# A minibinder against a Mesorhizobium heme oxygenase

The target was the biliverdin-producing heme oxygenase of Mesorhizobium.

Target sequence (possibly a single domain): MDEKIGSFDSARSYGRYLSGLYSFRHPIEEALEKVEWPKTLGAWRPTCVSGAIRADLGALGLKLAAGLKRHGGFGTSSSLFGCLYVLEGSGFGARILLKRAHALGLTESFGASHLAAQASSGGWGVFVSALEGATDLNIEVAATAAIETFAAAEAAFAEL

Starting binder: MSELEKKLRKKYEKYGEKLFKILFKLAKMKKKGDKKKLKKVIEIIEEAMAEFWTLLFDLAEEKE

Folding the sequences together gives this model.
């Protein structure tokens, strides 16, 4: 049984995944640092993983992408909610991808730390609860921001 | 544009518009029947999100 780790092509493909994910995450997470956070989210903040992705790239001896476009920021809290929908939803994919990383011989302490952080964040429930209290949320603006955030993820991977 | 890229684009309109709007509507309703519908929509979104992010990994494999 040799479906496992160590394939050069499999490690190379994982490296491309890390690079794409970093290109997607880093500009958004810089923009999140500048957000004026709405009260409905309380003290909770999303789990930012671009640092962990950088560490995972470093663990694999891979270079960091250069020249990333800056995120344009969040015009309203509705745009922020649309972005958070996508980011906090990524935890559900992270459990599957963590299993794939384990099959490559990577672990939560080596090469797959960002996936462990996403899988364990717990922010989805906070996000859903915040929607219940978001009395002034413009859902059309939030949905547009969610689509734009998904599109940014796809674009980051298409440009590899 | 690859077939995988076309699949991703079709999916995130559904995930980012239809499912999110349904989630938002149900999150604000307080009736017991609405809580059951909310739970079901959350489960659908969880599966959709898992699919999207794993397809992105597949896209990284496709890019050489």

Every structure and binding outcome here was computed, and none was measured.

## The ends and faces of the binder's helices

Trial 1 applied Ala27→Asn/Lys63→Tyr to the starting design, the first baseline. Ala27 had grazed the target's Leu131 and Glu132, while Lys63 had rested on target Ala158 and hydrogen-bonded to its backbone. After the swaps, predicted affinity was far lower, and they were dropped. The complex could not be modelled reliably, so no contacts explained the loss.

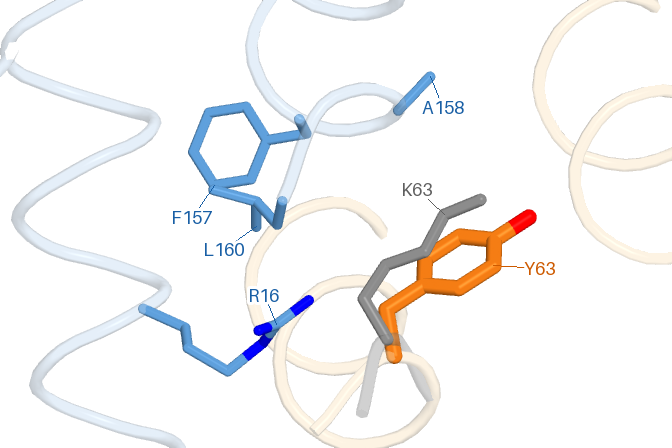
Binder Lys63→Tyr near target Arg16, Phe157 and Ala158, with the old side chain gray, the new one orange and target residues blue. These views use one predicted model apiece and draw its polar contacts as dashes; some don't hold up in repeat predictions, and the text doesn't count them.

Trial 2 made Gly16→Arg/Leu56→Tyr. Gly16 had lain just within reach of target Tyr85, Ala146, Phe150 and their neighbors, and Leu56 had sat against target Ala153 and Phe157. When these swaps entered the binder, predicted affinity fell steeply, and the baseline stood. No trustworthy binding geometry emerged. Both side chains grew, so either might have crowded the interface.

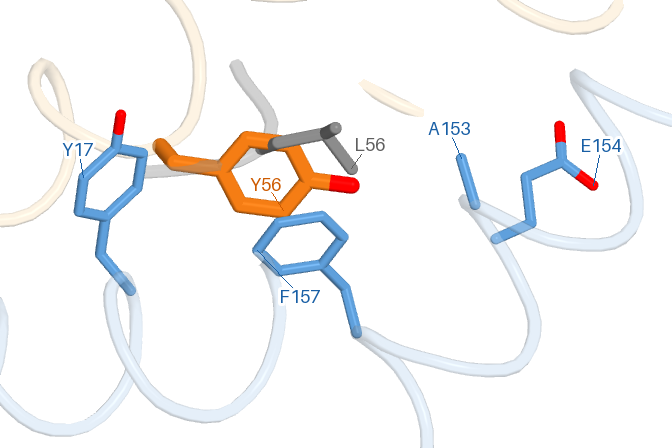
Binder Leu56→Tyr beside target Tyr17, Ala153 and Phe157.

## Around target Trp124 and Glu132

Trial 3 paired Ala27→Val/Ile42→Gln. Both old residues had made only glancing contact, Ala27 with target Leu131 and Glu132, and Ile42 with target Trp124 and Val128. Predicted affinity following the swaps turned out higher, and this design became the baseline. Val27 settled against Leu131 and Glu132, Gln42 hydrogen-bonded to Trp124, and binder Lys28 gained hydrogen bonds to the target backbone. A slightly larger nonpolar group probably filled a gap while the amide found a polar partner, though neither swap was tested alone.

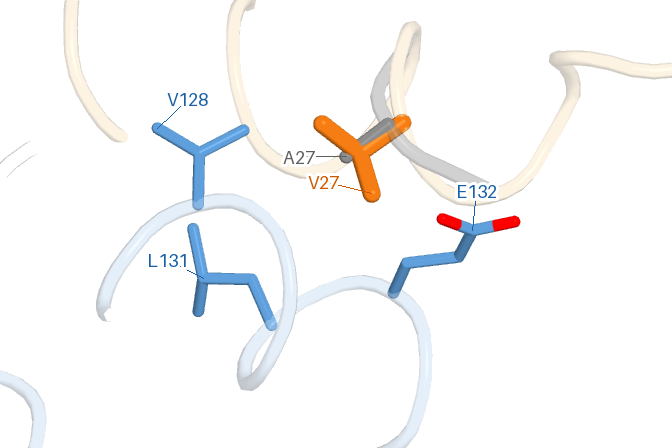
Binder Ala27→Val beside target Val128, Leu131 and Glu132.

Trial 4 introduced Lys21→Gln/Leu23→Arg/Leu56→Gln. Lys21 had formed a salt bridge with target Glu140, Leu23 had lain on target Trp124 and Leu131, and Leu56 on target Ala153 and Phe157. With these swaps in place, the target was predicted to be engaged far worse than by the baseline, which was retained. The binder could not be placed with confidence. Putting polar groups against two hydrophobic patches was a plausible cause.

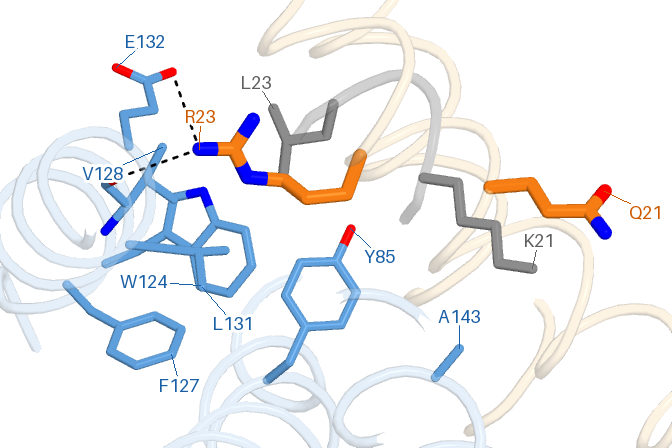
Binder Leu23→Arg/Lys21→Gln with target Tyr85, Trp124, Leu131 and Ala143.

Trial 5 tested Lys28→Tyr/Lys30→Tyr. Lys28 had hydrogen-bonded to the backbone of target Leu131, Glu132 and Ala134, and Lys30, in the binder's loop, had made a salt bridge with Glu132. After the swaps, computed affinity was lower, and both lysines stayed. Tyr28 moved to target Thr135, bonding to its backbone, while Tyr30 found no lasting partner. Backbone carbonyls and an acidic side chain probably suited the flexible cations better than the rings.

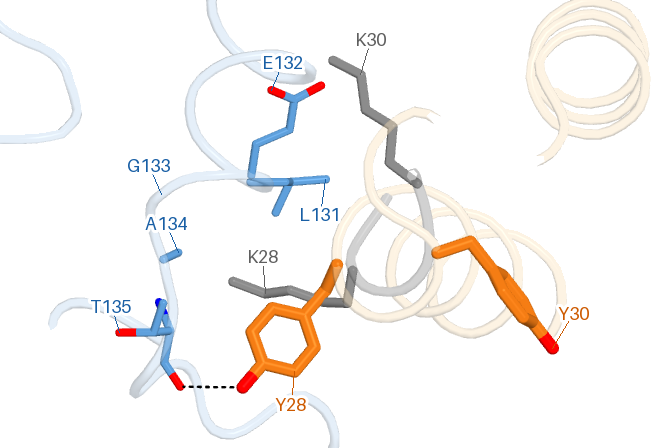
Binder Lys28→Tyr/Lys30→Tyr along target Leu131 to Thr135.

## The nonpolar surface and its rim

Trial 6 made Glu46→Phe/Glu64→Val. Glu46, on the second helix, had leaned on target Phe92, and the terminal Glu64 on target Arg16. When the pair was put into the binder, predicted affinity roughly held, and the baseline remained. Phe46 reached target Trp124 as well as Phe92, while Val64 scarcely met Arg16. Binder Ile45 and Met49 lost contact with Trp124 and Phe92 respectively, so packing may merely have been redistributed.

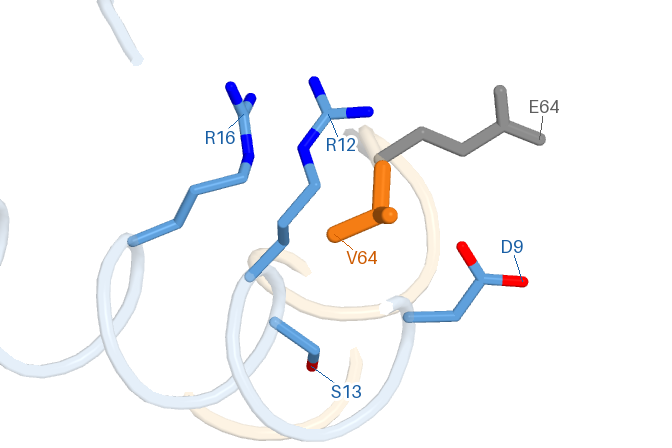
Binder Glu64→Val near target Asp9, Ser13 and Arg16.

Trial 7 combined Glu5→Lys/Tyr12→Gln/Phe20→Val on the first helix. Glu5 had sat near the like charge of target Glu154, and Tyr12 had covered target Ile147, Phe150, Ala151 and Glu154. Phe20 had filled a target pocket whose lining included Tyr85, Phe127, Leu131 and Ile139. Modelled affinity following the swaps proved lower, and they were discarded. Lys5 hardly reached the target, Gln12 kept only Phe150 and Ala151, and Val20 left much of the pocket untouched. Lost packing may have outweighed any relief from repulsion, but no single swap could be blamed.

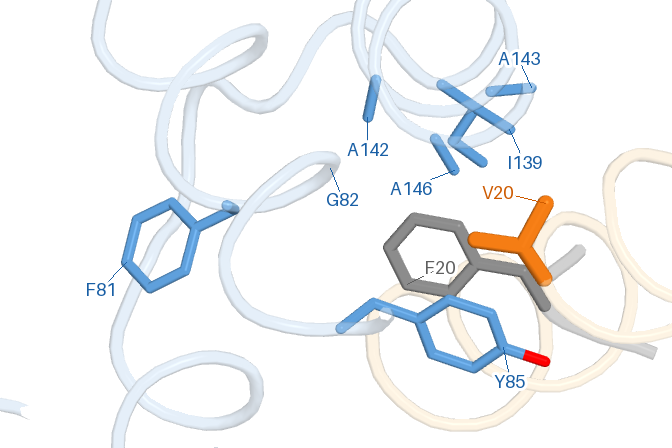
Binder Phe20→Val among target Tyr85, Ile139, Ala143 and Ala146.

Trial 8 introduced Glu5→Gln/Phe57→Trp. Glu5 had faced target Glu154, while Phe57, late in the second helix, had nestled among target Tyr14, Tyr17, Leu97 and Arg100. With the pair in place, predicted engagement was better than by the baseline, and both swaps were carried forward. Gln5 hydrogen-bonded to Glu154, as did binder Tyr12, and Trp57 kept the old partners while extending to target Leu104. Turning repulsion into a hydrogen bond and enlarging the aromatic surface could each have helped.

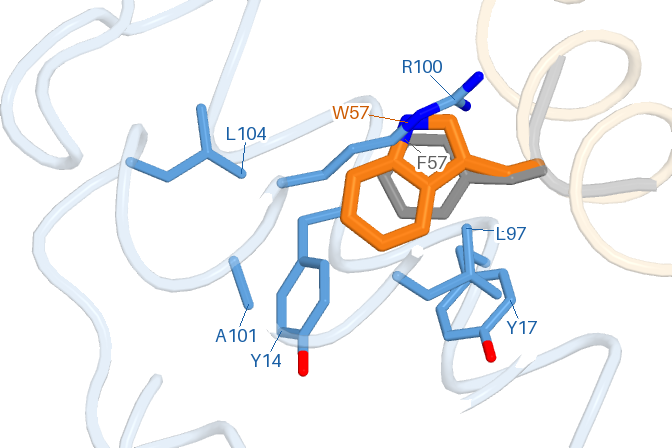
Binder Phe57→Trp among target Tyr14, Tyr17, Leu97, Arg100 and Leu104.

Trial 9 tested Lys21→Gln/Lys28→Met. Lys21 had touched target Ile139 and paired with target Glu140, and Lys28 had bonded to the target backbone around Glu132. After the swaps, predicted affinity was about the same, and neither was adopted. Gln21 kept Ile139 without the salt bridge, and Met28 lay against target Glu132 and Thr135. The lysines' polar contacts thus seemed dispensable, perhaps because water competed for them or methionine's packing compensated.

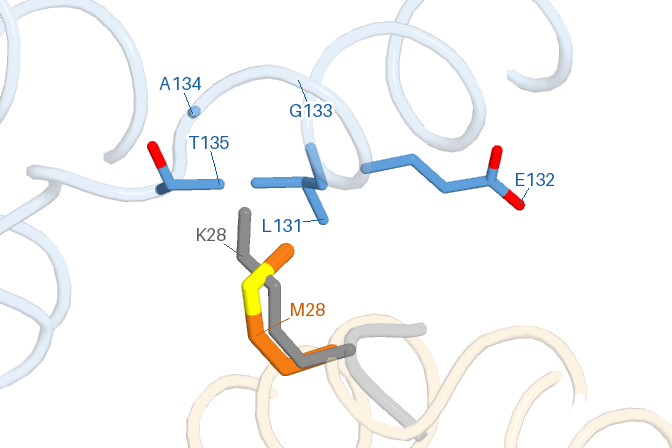
Binder Lys28→Met beside target Glu132, Ala134 and Thr135.

## The second helix and target Arg100

Trial 10 made Met49→Asn/Thr54→Leu/Trp57→Gln. Met49 had lain among target Tyr85, Gly89, Phe92 and Phe150, Thr54 had met target Ile96, Leu97 and Arg100, and Trp57 had spanned the target's Tyr17 and Leu104 patch. When these swaps were made, computed affinity fell, and the baseline was kept. Asn49 retained only Gly89, and Leu54 lost Arg100. Gln57 touched Leu97 and hydrogen-bonded to Arg100, whose salt bridge with binder Asp58 disappeared. Replacing two large hydrophobic groups with amides probably cost more than the new bond repaid.

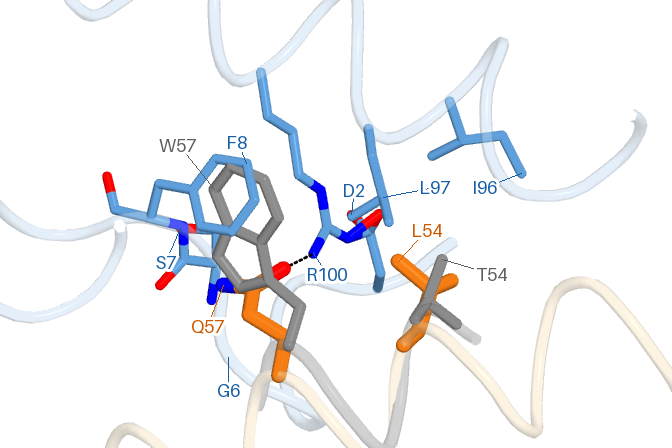
Binder Trp57→Gln/Thr54→Leu with target Phe8, Ile96, Leu97 and Arg100.

Trial 11 paired Asp58→Glu/Glu64→Ser. Asp58 had formed the salt bridge to target Arg100. Glu64 had hydrogen-bonded to target Ser13 and touched the target's Arg16 and like-charged Asp9. Predicted affinity following the swaps was essentially unchanged, and the baseline stood. Glu58 preserved the bridge and Ser64 hydrogen-bonded to Arg16, apparently an even exchange of polar contacts.

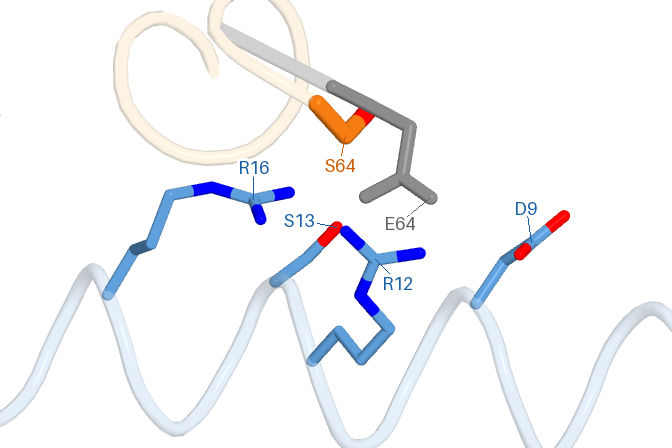
Binder Glu64→Ser near target Asp9, Ser13 and Arg16.

## The first helix, from target Tyr85 to Glu154

Trial 12 introduced Phe20→Ala/Glu64→Gln. Phe20 had occupied the pocket bounded by target Tyr85, Phe127 and Ile139, and Glu64 had lain by target Asp9, Ser13 and Arg16. With these swaps in place, the target was predicted to be engaged about as well as by the baseline, which remained. Ala20 touched only Tyr85, but binder Phe24 and Lys25 picked up target Ala142 and Ile139 respectively. Gln64 shed the repulsive charge and hydrogen-bonded to Ser13 and the Asp9 backbone. Either these gains compensated, or the ring mattered less than its contacts suggested.

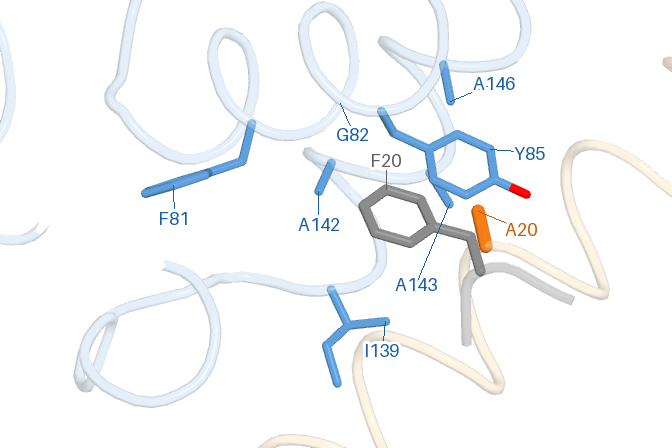
Binder Phe20→Ala among target Tyr85, Ile139, Ala142 and Ala146.

Trial 13 tested Arg9→Leu/Lys30→Phe. Arg9 had made a salt bridge with target Glu154, whereas Lys30 had no stable partner in this baseline. After the swaps, modelled affinity was much the same, and they were set aside. Leu9 rested on Glu154, and Phe30 stayed unengaged. Binder Gln5 lost its hydrogen bond, but binder Lys10 took over the salt bridge, which probably cushioned the change.

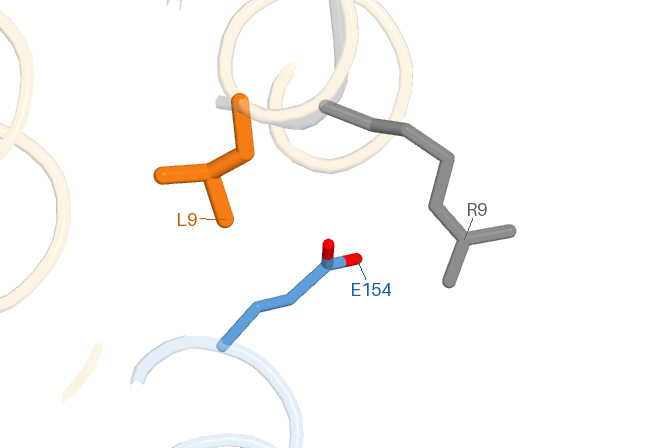
Binder Arg9→Leu beside target Glu154.

## The target's Phe92 to Arg100 stretch and the Tyr85 pocket

Trial 14 made Glu46→Lys/Thr54→Val. Glu46 had touched target Phe92, and Thr54 target Ile96, Leu97 and Arg100. When both swaps went into the binder, predicted affinity held about level, leaving the baseline in place. Lys46 still met Phe92, now joined by binder Ala50, and Val54 kept Ile96 and Leu97. Position 46 seemed to pack through its carbon chain whatever its charge, and valine closely matched threonine's shape.

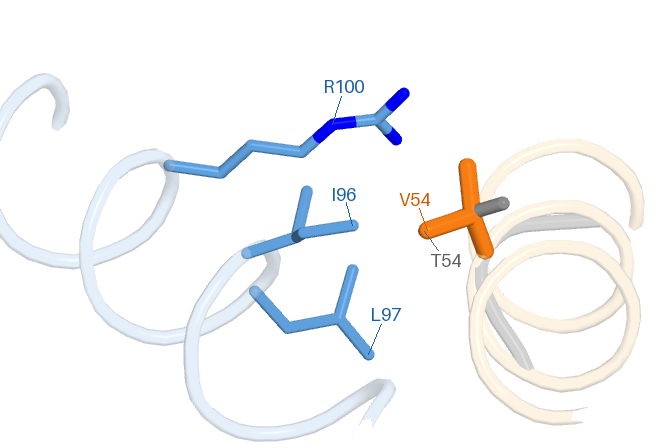
Binder Thr54→Val beside target Ile96, Leu97 and Arg100.

Trial 15 combined Leu23→Ile/Lys28→Tyr/Thr54→Tyr. Leu23 had pressed on target Trp124 and Leu131, Lys28 had bonded to the target backbone, and Thr54 had met target Ile96, Leu97 and Arg100. Computed affinity following the swaps turned out lower, and none was kept. Tyr54 retained its partners and added a backbone hydrogen bond to Arg100. However, Ile23 only brushed the target, Tyr28 traded its bonds for contact with target Thr135, and binder Phe20 lost part of its pocket. Looser seating of the first helix was the likely cost.

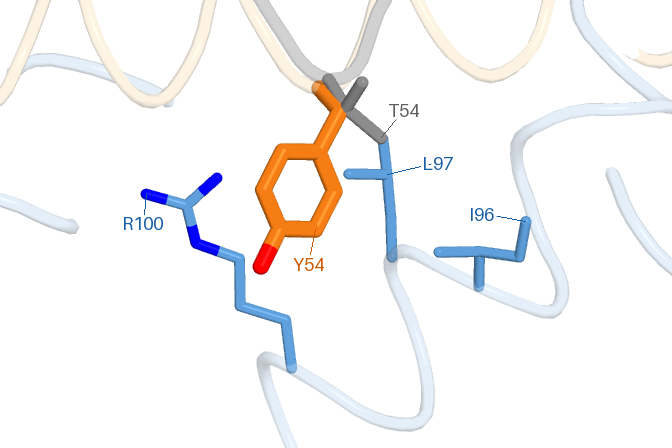
Binder Thr54→Tyr beside target Ile96, Leu97 and Arg100.

Trial 16 introduced Phe20→Arg/Leu23→Asp. The old residues had together covered a hydrophobic surface including target Tyr85, Trp124, Phe127 and Leu131. With the pair in place, predicted engagement was far worse than by the baseline, and the swaps were dropped. Arg20 left the pocket for a salt bridge with target Glu140 and a hydrogen bond with target Thr144, while binder Lys21 lost its own bridge. Asp23 merely skimmed Tyr85. This surface probably could not repay the cost of stripping water from charged groups.

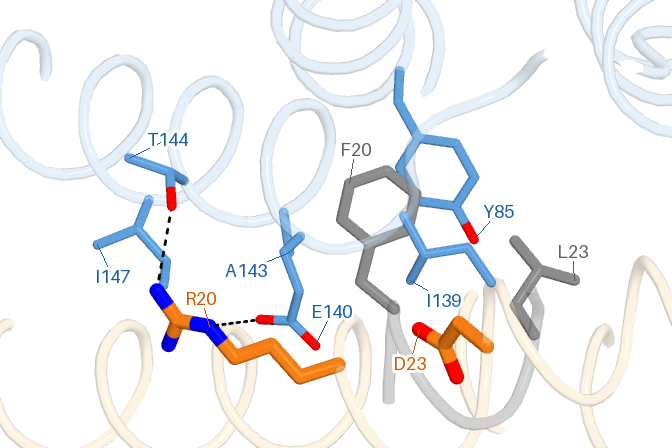
Binder Phe20→Arg/Leu23→Asp, with the old binder laid onto the new pose, near target Tyr85, Glu140 and Thr144.

Trial 17 tested Glu13→Gln/Ala50→His. Glu13 had made faint contact with target Ile147, and Ala50 with target Phe92, Gly93 and Ile96. After the swaps, expected affinity was about the same, and the baseline stayed. Gln13 remained marginal, whereas His50 lay against Phe92 and Ile96 and bonded to the Phe92 backbone. Binder Trp53 lost target Val86 and binder Thr54 lost target Leu97, possibly cancelling the gain.

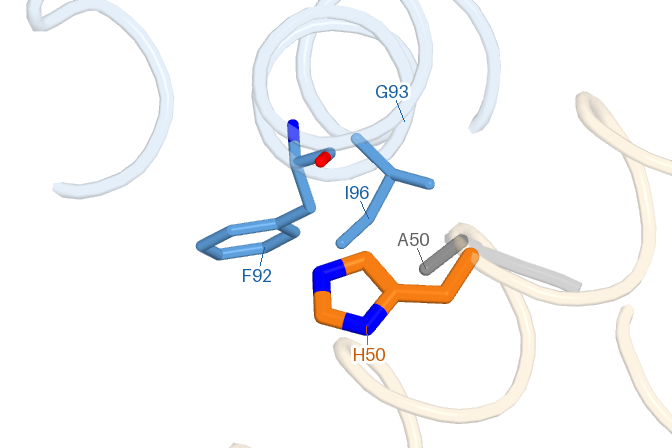
Binder Ala50→His beside target Phe92, Gly93 and Ile96.

## The edges at target Ala134 and Glu154

Trial 18 paired Lys28→Arg/Glu64→Ser. Lys28 had bonded to the backbone of target Leu131, Glu132 and Ala134, and Glu64 had contacted target Asp9, Ser13 and Arg16. When these swaps were introduced, predicted affinity hardly moved, and they were not retained. Arg28 kept the Ala134 bond and touched target Thr135, while Ser64 hydrogen-bonded to Ser13 and Arg16. Both edges appeared to accept alternative polar arrangements.

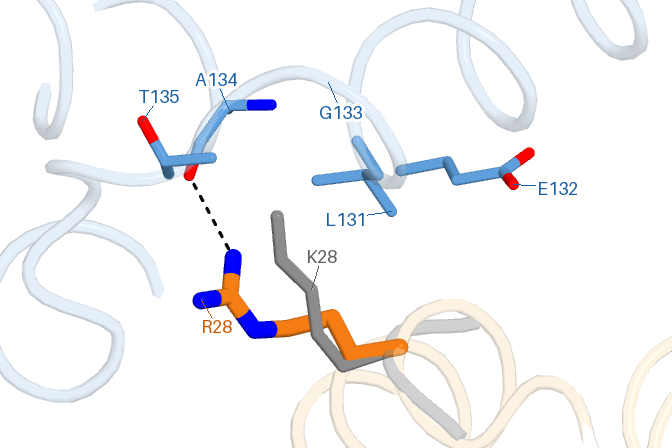
Binder Lys28→Arg along target Leu131 to Thr135.

Trial 19 made Tyr12→Arg/Tyr15→Leu/Lys32→Glu. Tyr12 had covered target Ile147, Phe150, Ala151 and Glu154, hydrogen-bonding to the last. Tyr15 had bonded through its backbone to target Tyr85, and Lys32 had no persistent contact. Predicted affinity following the swaps turned out higher, and the design became the baseline. Arg12 preserved the packing and formed a salt bridge with Glu154, which binder Gln5 and Arg9 released. Leu15 kept the backbone bond and touched Phe150, and Glu32 remained free. Arginine's carbon chain and charged tip plausibly suited a nonpolar patch ending in an acid, although the swaps were not separated.

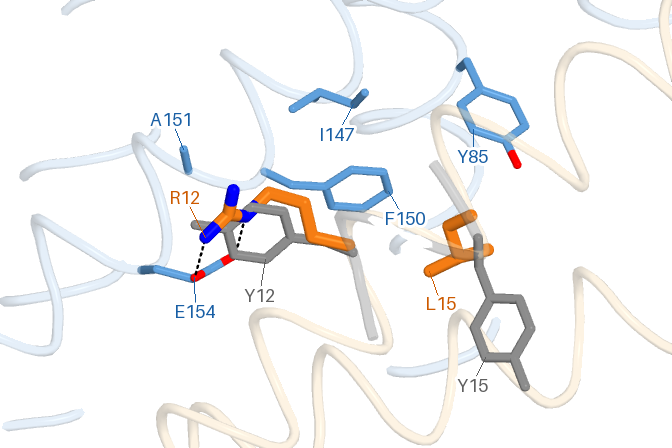
Binder Tyr12→Arg/Tyr15→Leu with target Tyr85, Ile147, Phe150 and Glu154.

## The whole interface

The best design came from trial 19 and was predicted to bind far better than the start. It carried Glu5→Gln/Tyr12→Arg/Tyr15→Leu/Ala27→Val/Lys32→Glu/Ile42→Gln/Phe57→Trp.

Final binder: MSELQKKLRKKREKLGEKLFKILFKLVKMKKEGDKKKLKKVQEIIEEAMAEFWTLLWDLAEEKE

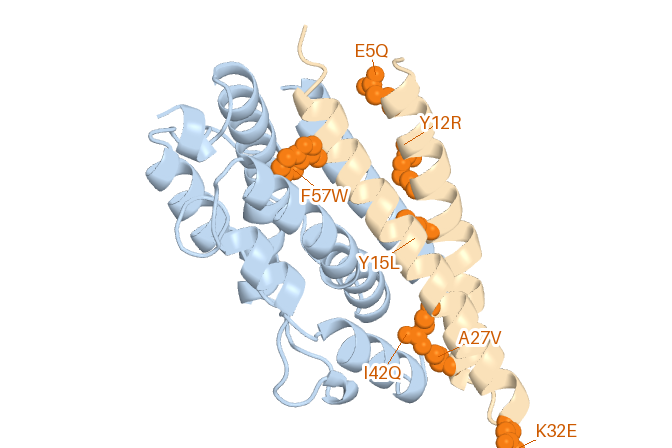
The final complex, with the target pale blue, the binder pale orange and side chains that differ from the start as orange spheres.

The predictions favored a hydrophobic face across both binder helices: Leu23 against target Trp124 and Leu131, Met49 against target Tyr85 and Phe150, Leu56 against target Phe157, and a large aromatic at 57 reaching target Leu104. Binder Phe24 and Trp53 also packed there but were never varied. Binder Phe20 filled a broad pocket, although alanine was tolerated in one combination.

Around this face, the favored combinations placed valine at binder position 27, leucine at 15, a hydrogen-bonding amide at 42, and arginine at 12 with a neutral residue at 5 near target Glu154. Binder positions 46 and 64 were permissive, and 28 accepted lysine, arginine or methionine.

The predictions disfavored designs with charges at binder positions 20 and 23, amides replacing the hydrophobic groups at 49, 56 or 57, added bulk at 16 and 56, tyrosine at 28, or Asn27 together with Tyr63. Because every trial joined several swaps, these preferences applied most firmly to the combinations tested.